# Fitting a helical minibinder to a Bradyrhizobium DUF6894 protein

The surface covered by the binder had two neighbouring parts. One was a loop running into the start of a helix, offering exposed backbone and a leucine. The other was an acidic loop and adjoining strand, where aspartates lay beside leucine, valine and isoleucine. Both belonged to the target, a DUF6894 domain-containing protein from Bradyrhizobium, and the binder had 84 residues in four helices.

Target sequence: MAQVYFHCSNSEGARIDQRGLAVGNLAEARDHAARVVQSLITAQGPEDWRDWTLHASDDLDVEIFALPFSSVLGKPH

Starting binder: HHKLKFLKYQYKIVLLMMLYLNEEGEHDKELEELVEEFKSAIKSGKASEKEIEELAKKHDELKKKFPDVYDEVMKEMEEEEKNQ

Backbone model:
């Protein structure tokens, strides 16, 4: 298990994940990251998030992966 | 300075290898222990050259034990470096 934090940021601001999630593998971390991004886009509309990126990092601030919000926004249902 | 960057780079490799193997259902205790050893060395900020060399040897042993997973992790990290 690894504790992973799903921080979101752009050039002007950040949304810090203070709780994190214990994951056993990369699929769990990537799945949660996609859910976080989709939830934010659904709640506030896609234009507000165009230049944002999710950074999945451990408790040493070592980045495991990044997920640009634009990669989710460009995919219609 | 360079010691911490080297340790974090090696730590990321070992961490990603552990997560990849866990996804395939192969939990390796030595790999999990090495992840914690790297983490402890990074948190202390005082790892000696001898401690760093010992960690590097254990990392090389894991490369031999799981060569396909190691190669996949290295490909992903190299792609990340090019995109930065």
């Amino acid at each position: 298990m690894a504790q992973v934090y799903f921080h979101c940021s752009n050039s002007e601001g950040a949304r810090i994940d203070q709780r994190g999630l214990a994951v056993g593998n990369l699929a769990e971390a990537r799945d949660h990251a996609a859910r976080v991004v989709q939830s934010l886009i659904t709640a506030q509309g896609p234009e507000d998030w165009r230049d944002w990126t999710l950074h999945a990092s451990d408790d040493l601030d070592v980045e495991i992966f990044a997920l640009p919000f634009s990669s989710v926004l460009g995919k219609p249902h | 300075h360079h010691k911490l960057k080297f340790l974090k780079y090696q730590y990321k490799i070992v961490l990603l290898m552990m997560l990849y193997l866990n996804e395939e259902g192969e939990h390796d205790k030595e790999l999990e222990e090495l992840v914690e050893e790297f983490k402890s060395a990074i948190k202390s900020g005082k790892a000696s050259e001898k401690e760093i060399e010992e960690l590097a040897k254990k990392h090389d042993e894991l490369k031999k034990k799981f060569p396909d997973v190691y190669d996949e992790v290295m490909k992903e990290m190299e792609e990340e470096e090019k995109n930065q």

All structures and binding effects here were model predictions, and experiments might show otherwise.

The binder's first helix spanned both parts, from the target's Gly24–Ala27 to its Asp58–Ile64, while its second helix met the target's Asp59 and Leu60. Each mutant was compared with the parent sequence, meaning the best design up to that point, and every replacement was in the binder.

## 1. K63R

The binder bearing K63R was predicted to stick to the target about as well as the parent sequence. Neither lysine nor arginine at this third-helix position made steady contact with the target, and the charge stayed the same. The replacement was not kept.

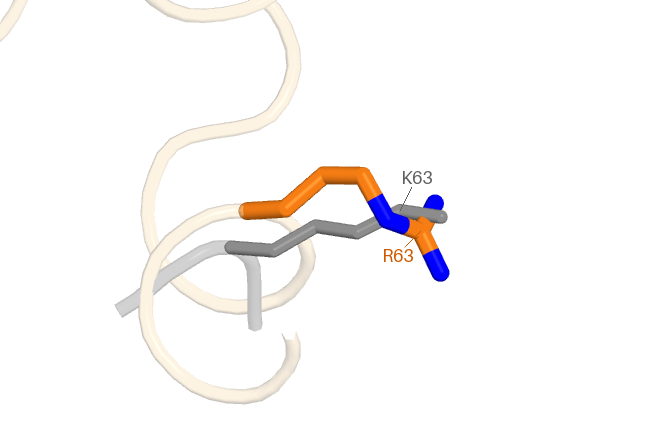
K63R with no target residue near enough to draw, in the colours used for all close-ups: old side chain gray, new orange, target residues blue. Throughout, dashed lines are the polar contacts of just the one model drawn; the text counts only contacts that most of the models share.

## 2. K8R/N22Q

K8R/N22Q gave a worse predicted binder and was dropped. Where Lys8 had only grazed the target, Arg8 hydrogen-bonded to the backbone of the target's Leu60. Further along the first helix, however, Gln22 lost the hydrogen bond from Asn22 to the target's Gly24 backbone. Glutamine's extra carbon may have misplaced the amide, although neither replacement was isolated.

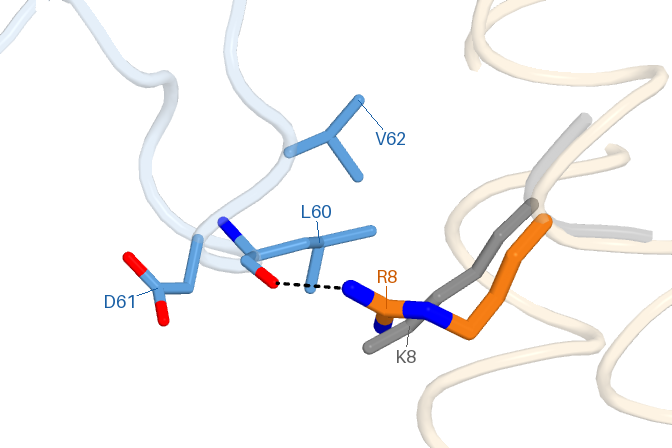
K8R beside the target's Leu60, Asp61 and Val62.

## 3. L16T/K39Y

Under L16T/K39Y, predicted affinity held about steady, so the parent sequence stayed. Thr16 rested against the target's Leu26, which Leu16 had only brushed. On the second helix, Tyr39 traded lysine's salt bridge with the target's Asp59 for a hydrogen bond and packing, while binder Leu15 lost contact with the target's Asp58. Gains and losses may have cancelled.

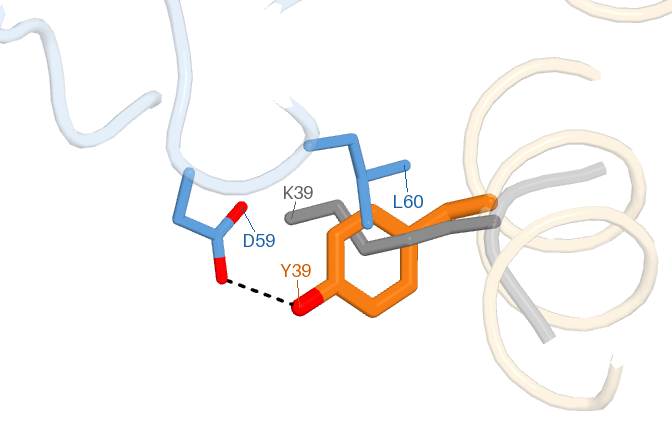
K39Y beside the target's Asp59 and Leu60.

## 4. L15K/L19I

L15K/L19I rendered the binder far less potent at binding in the prediction and was discarded. Leu15 had lain against the target's Asp58 and Ile64, and Leu19 against its Asn25 and Leu26. The mutant could not be placed reliably. A charge at 15 or altered branching at 19 could have disturbed this hydrophobic centre.

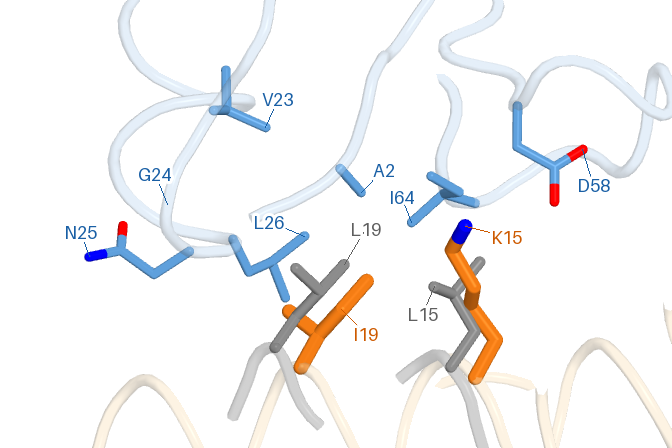
L15K/L19I among target residues including Asn25, Leu26, Asp58 and Ile64.

## 5. L16T/L19Q

The binder bearing L16T/L19Q was predicted to stick far worse than the parent sequence, which was retained. No trustworthy complex emerged. Since Thr16 had been tolerated in mutant 3, suspicion fell on Gln19, a polar amide where leucine had covered the target's Leu26.

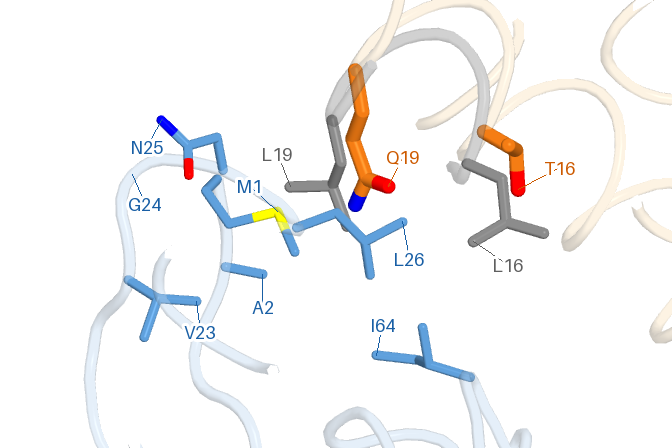
L16T/L19Q near the target's Asn25, Leu26 and Ile64.

## 6. L16I/F38Y

L16I/F38Y gave a better predicted binder and became the parent sequence. Ile16 only brushed the target's Ile64, and position 38, on the second helix, had no steady target contact before or after. Elsewhere, binder Leu19 gained a backbone-to-backbone hydrogen bond with the target's Leu26, and Asn22 settled against the target's Asn25, while binder Glu76 lost its salt bridge to the target's Arg30. The first helix may have seated better, but neither replacement could be credited alone.

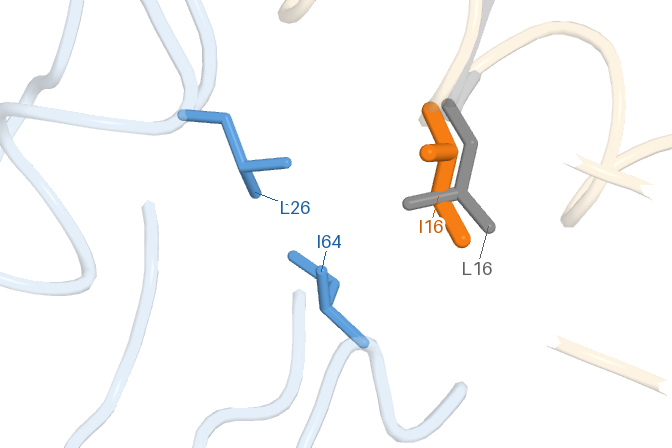
L16I beside the target's Leu26 and Ile64.

## 7. K12M/K39Y

Under K12M/K39Y, predicted affinity went down, and the pair was dropped. Met12 still lay against the target's Val62 but lacked lysine's hydrogen bond to the target's Glu63 backbone. Tyr39 again gave up the salt bridge to the target's Asp59, and binder Lys43 left the target's Leu60. The polar losses plausibly outweighed restored contacts from binder Tyr20 and Glu76.

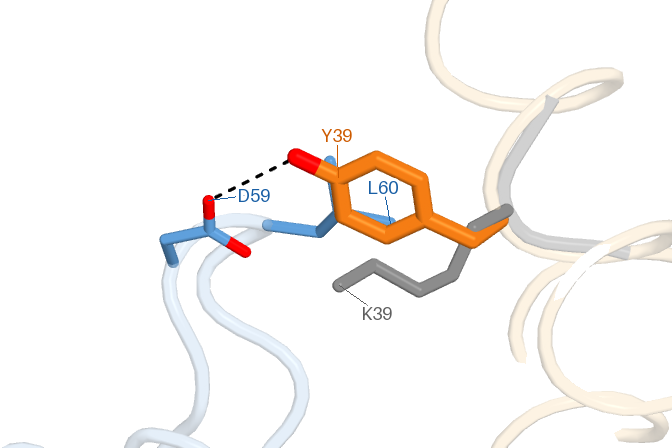
K39Y with the target's Asp59 and Leu60.

## 8. I16S/E23R

I16S/E23R was predicted to render the binder far less potent at binding and was discarded. Glu23 had hydrogen-bonded to the backbone of the target's Ala27, at the start of a helix, where free NH groups generally suit a negative charge. Arginine reversed that charge, while serine removed hydrophobic bulk near the target's Ile64. With no dependable structure, the cause stayed uncertain.

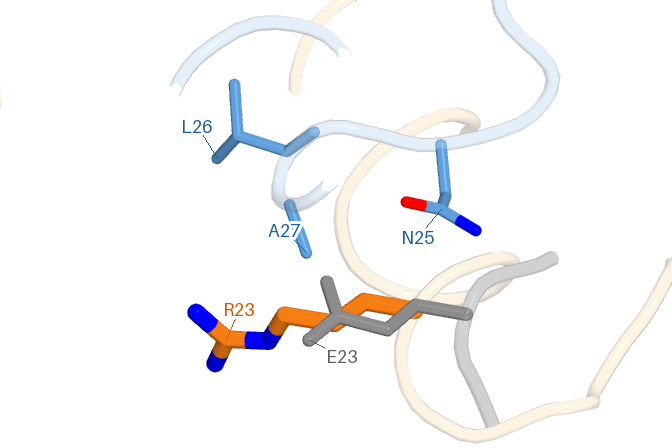
E23R beside the target's Asn25, Leu26 and Ala27.

## 9. Y11F

The binder bearing Y11F was predicted to stick worse than the parent sequence and was not kept. Phenylalanine preserved the ring's contacts with the target's Asp58, Leu60 and Val62 but could not hydrogen-bond to Asp58, suggesting that tyrosine's hydroxyl mattered. Binder Glu80 also came near the target's like-charged Glu63.

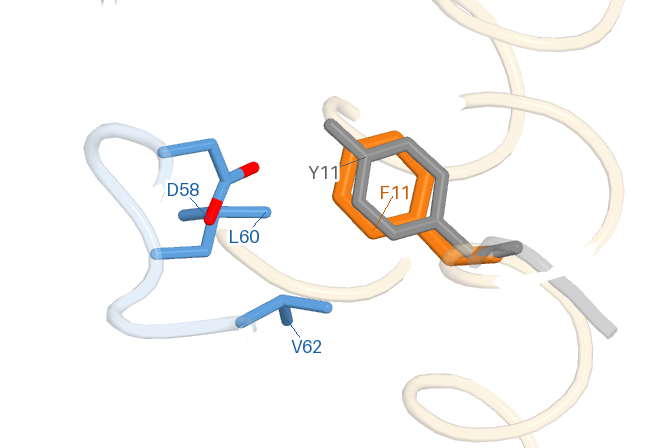
Y11F against the target's Asp58, Leu60 and Val62.

## 10. Y11H/E23F

Y11H/E23F gave a far worse predicted binder and was set aside. His11 kept a hydrogen bond to the target's Asp58, but its smaller ring packed only against the target's Val62. Phe23 still touched the target's Asn25 and Ala27 but lost the backbone hydrogen bond. Each position kept only part of its role, and either could explain the decline.

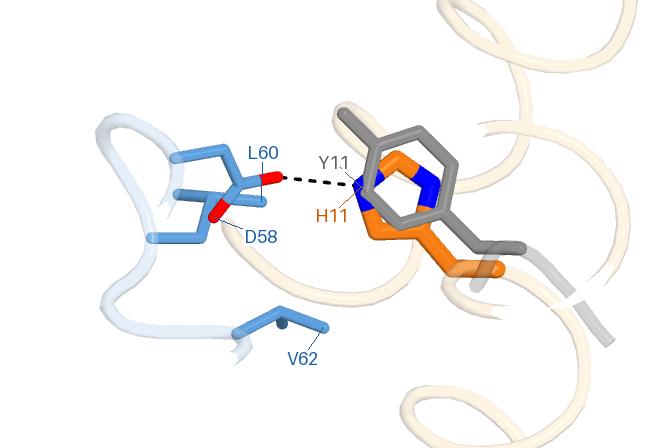
Y11H beside the target's Asp58, Leu60 and Val62.

## 11. L19Y/I42Y

Under L19Y/I42Y, predicted affinity fell sharply, and the parent sequence stayed. Tyr19 reached the target's Ile64 but lost both packing and the backbone hydrogen bond with the target's Leu26. Tyr42 touched the target's Leu60, as isoleucine had. Binder Tyr11, Leu15 and Asn22 each lost a contact, as though added bulk had shifted the first helix.

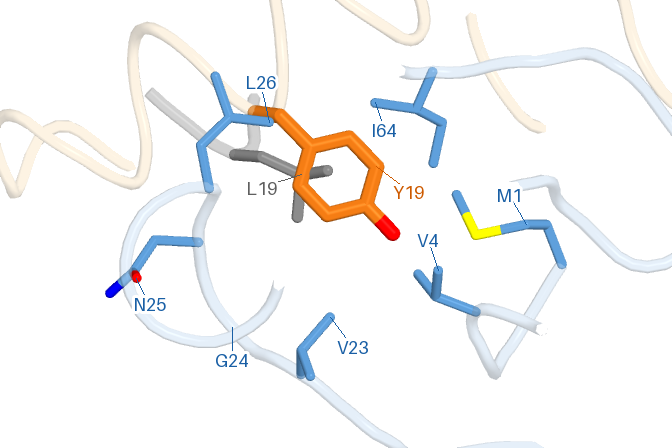
L19Y among target residues including Asn25, Leu26 and Ile64.

## 12. Y11F/E23D

Y11F/E23D rendered the binder less potent at binding in the prediction and was dropped. Phe11 again lacked the hydrogen bond to the target's Asp58. The shorter Asp23 hydrogen-bonded to the backbone of the target's Leu26 as well as Ala27. Since Y11F alone had also fared worse, aspartate was not necessarily harmful, but it did not make up the loss.

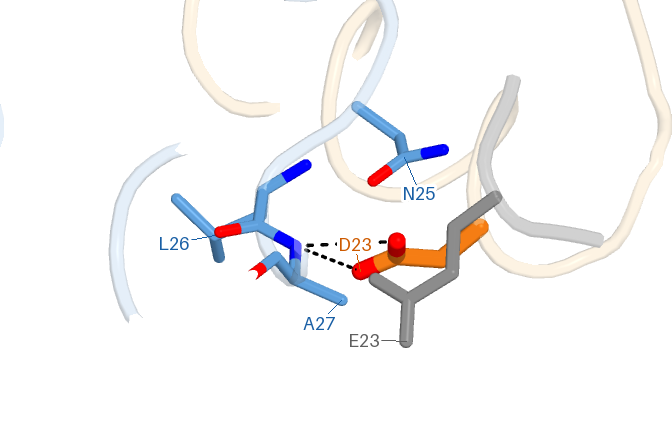
E23D beside the target's Asn25, Leu26 and Ala27.

## 13. L19I

The binder bearing L19I was predicted to stick far worse than the parent sequence and was discarded. Leucine had fitted against the target's Asn25 and Leu26, whereas its isomer yielded no reliable placement. Isoleucine branches closer to the backbone, so shape apparently mattered beyond hydrophobicity. This replacement alone could have accounted for mutant 4.

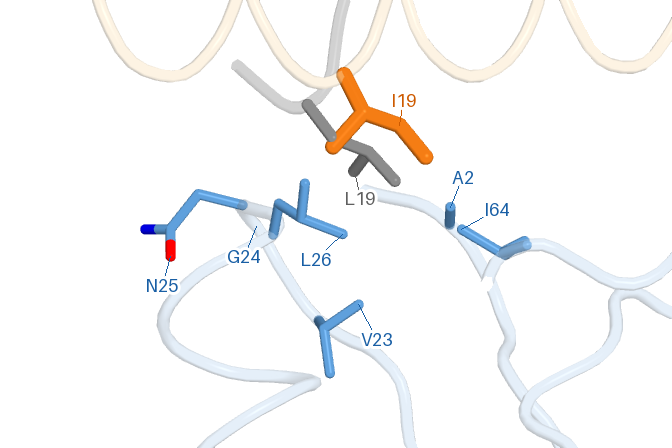
L19I near the target's Gly24, Asn25, Leu26 and Ile64.

## 14. N22R

N22R gave a worse predicted binder and was not kept. Asn22 had hydrogen-bonded to the target's Gly24 backbone and rested against its Asn25. Arginine merely skimmed those residues and the target's N-terminus. As with glutamine, the longer side chain seemed unable to reproduce a close-range bond.

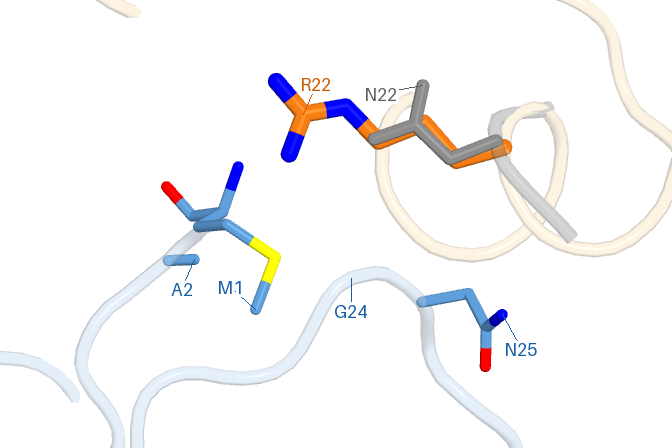
N22R near the target's Met1, Ala2, Gly24 and Asn25.

## 15. K39R

Under K39R, predicted affinity went up, and this mutant became the parent sequence. Lysine had formed a salt bridge with the target's Asp59 alone. Arginine bridged both Asp58 and Asp59 while staying against the target's Leu60, probably because its broad guanidinium group could serve adjacent carboxylates. Binder Lys8 also gained a hydrogen bond to the Leu60 backbone, and binder Tyr20 regained contact with the target's Leu26.

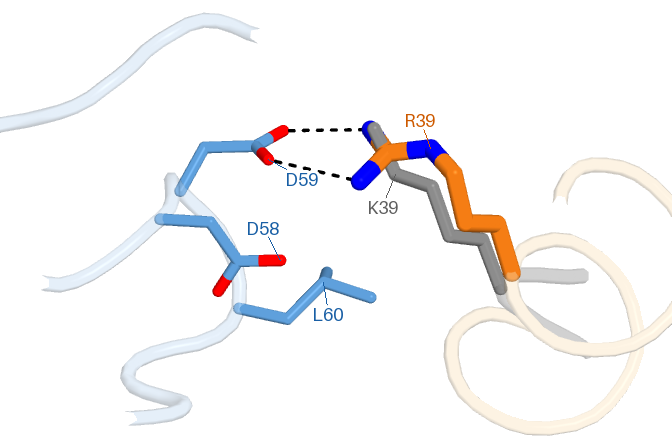
K39R beside the target's Asp58, Asp59 and Leu60.

## 16. K12Q/K63R

K12Q/K63R was predicted to render the binder more potent at binding, and both replacements were carried forward. Like lysine, Gln12 lay against the target's Val62 and hydrogen-bonded to its Glu63 backbone. Binder Arg63 had no steady target contact. Leu19 gained the target's Ile64, while Tyr20 lost the target's Leu26. The earlier neutral result for K63R pointed tentatively to Gln12, but the contacts did not clearly explain the gain.

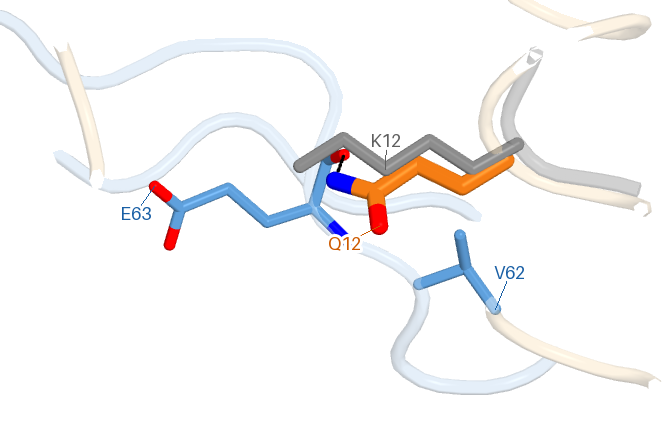
K12Q beside the target's Val62 and Glu63.

## 17. Q12K/I16L

The binder bearing Q12K/I16L was predicted to stick worse than the parent sequence, so these reversions were dropped. Lys12 matched glutamine's contacts, but Leu16 only grazed the target's Ile64, against which Ile16 had by now settled. Binder Leu15 lost the target's Asp58, and Leu19 lost the target's Ile64 and its backbone bond with Leu26. The helix appeared to have loosened, through either replacement or both.

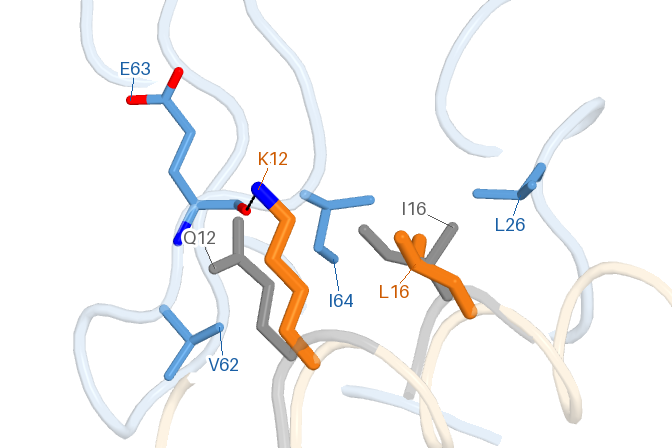
Q12K/I16L near the target's Leu26, Val62, Glu63 and Ile64.

## 18. Q12M

Q12M gave a worse predicted binder and was set aside. Methionine maintained contact with the target's Val62 but lost the hydrogen bond to its Glu63 backbone. With nothing else replaced, this suggested that position 12 needed a polar tip, consistent with mutant 7.

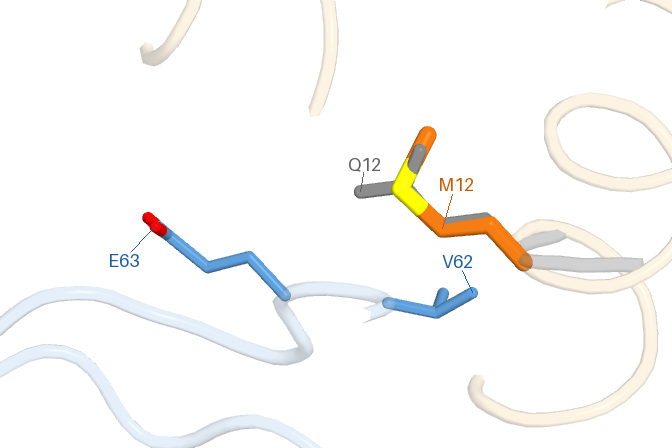
Q12M beside the target's Val62 and Glu63.

## 19. L19N/N22S

Under L19N/N22S, predicted affinity dropped steeply, and the parent sequence stayed. Asn19 made only glancing contact with the target's Leu26 and Ile64, and Ser22 no longer held the target's Gly24 or Asn25. Binder Tyr11 and Leu15 also lost packing. The polar residue at 19 and shorter one at 22 probably weakened neighbouring anchors together.

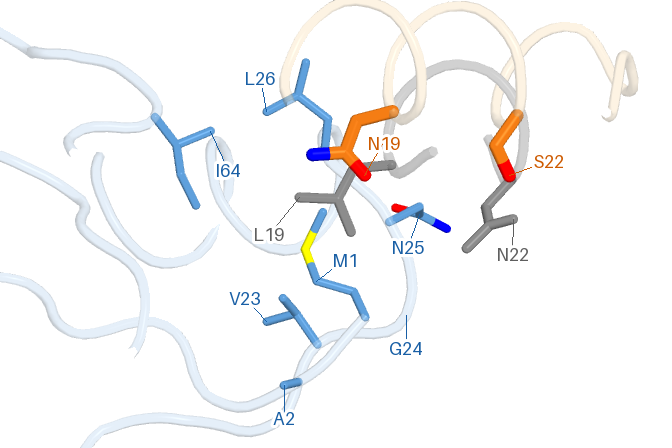
L19N/N22S near the target's Gly24, Asn25, Leu26 and Ile64.

## What the predictions favored

The best design was mutant 16, carrying K12Q/L16I/F38Y/K39R/K63R. It had a confidently modelled interface and was predicted to bind far better than the starting design.

Final binder: HHKLKFLKYQYQIVLIMMLYLNEEGEHDKELEELVEEYRSAIKSGKASEKEIEELAKKHDELRKKFPDVYDEVMKEMEEEEKNQ

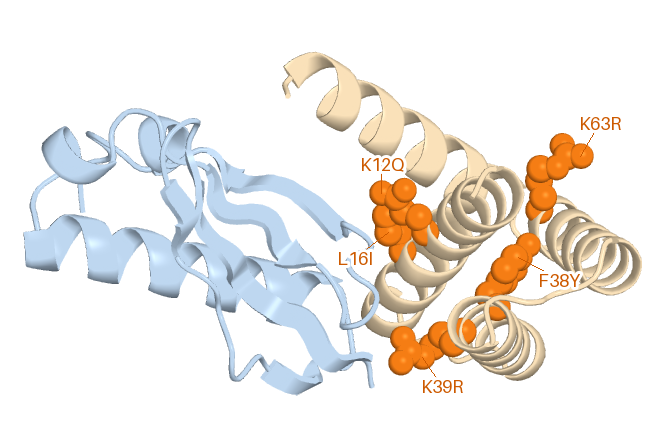
The whole final complex, with the target pale blue, the binder pale orange and side chains that differ from the start as orange spheres.

The predictions favored a first helix with a closely fitted hydrophobic centre: Leu15, Ile16 and especially Leu19, covering the target's Leu26 and Ile64. Every mutant that replaced Leu19 fared far worse, including the one with isoleucine alone.

Around that centre, they favored well-placed hydrogen bonds: binder Tyr11 to the target's Asp58, Gln12 to the Glu63 backbone, Asn22 to the Gly24 backbone, and an acidic residue at 23 to the Ala27 backbone. On the second helix, they favored Arg39 across the target's Asp58 and Asp59, with binder Ile42 and Lys43 against the target's Leu60.

The changes to avoid, by these predictions, were reshaping Leu19, removing the polar tip at 11 or 12, lengthening Asn22 and, less certainly, giving up the negative charge at 23.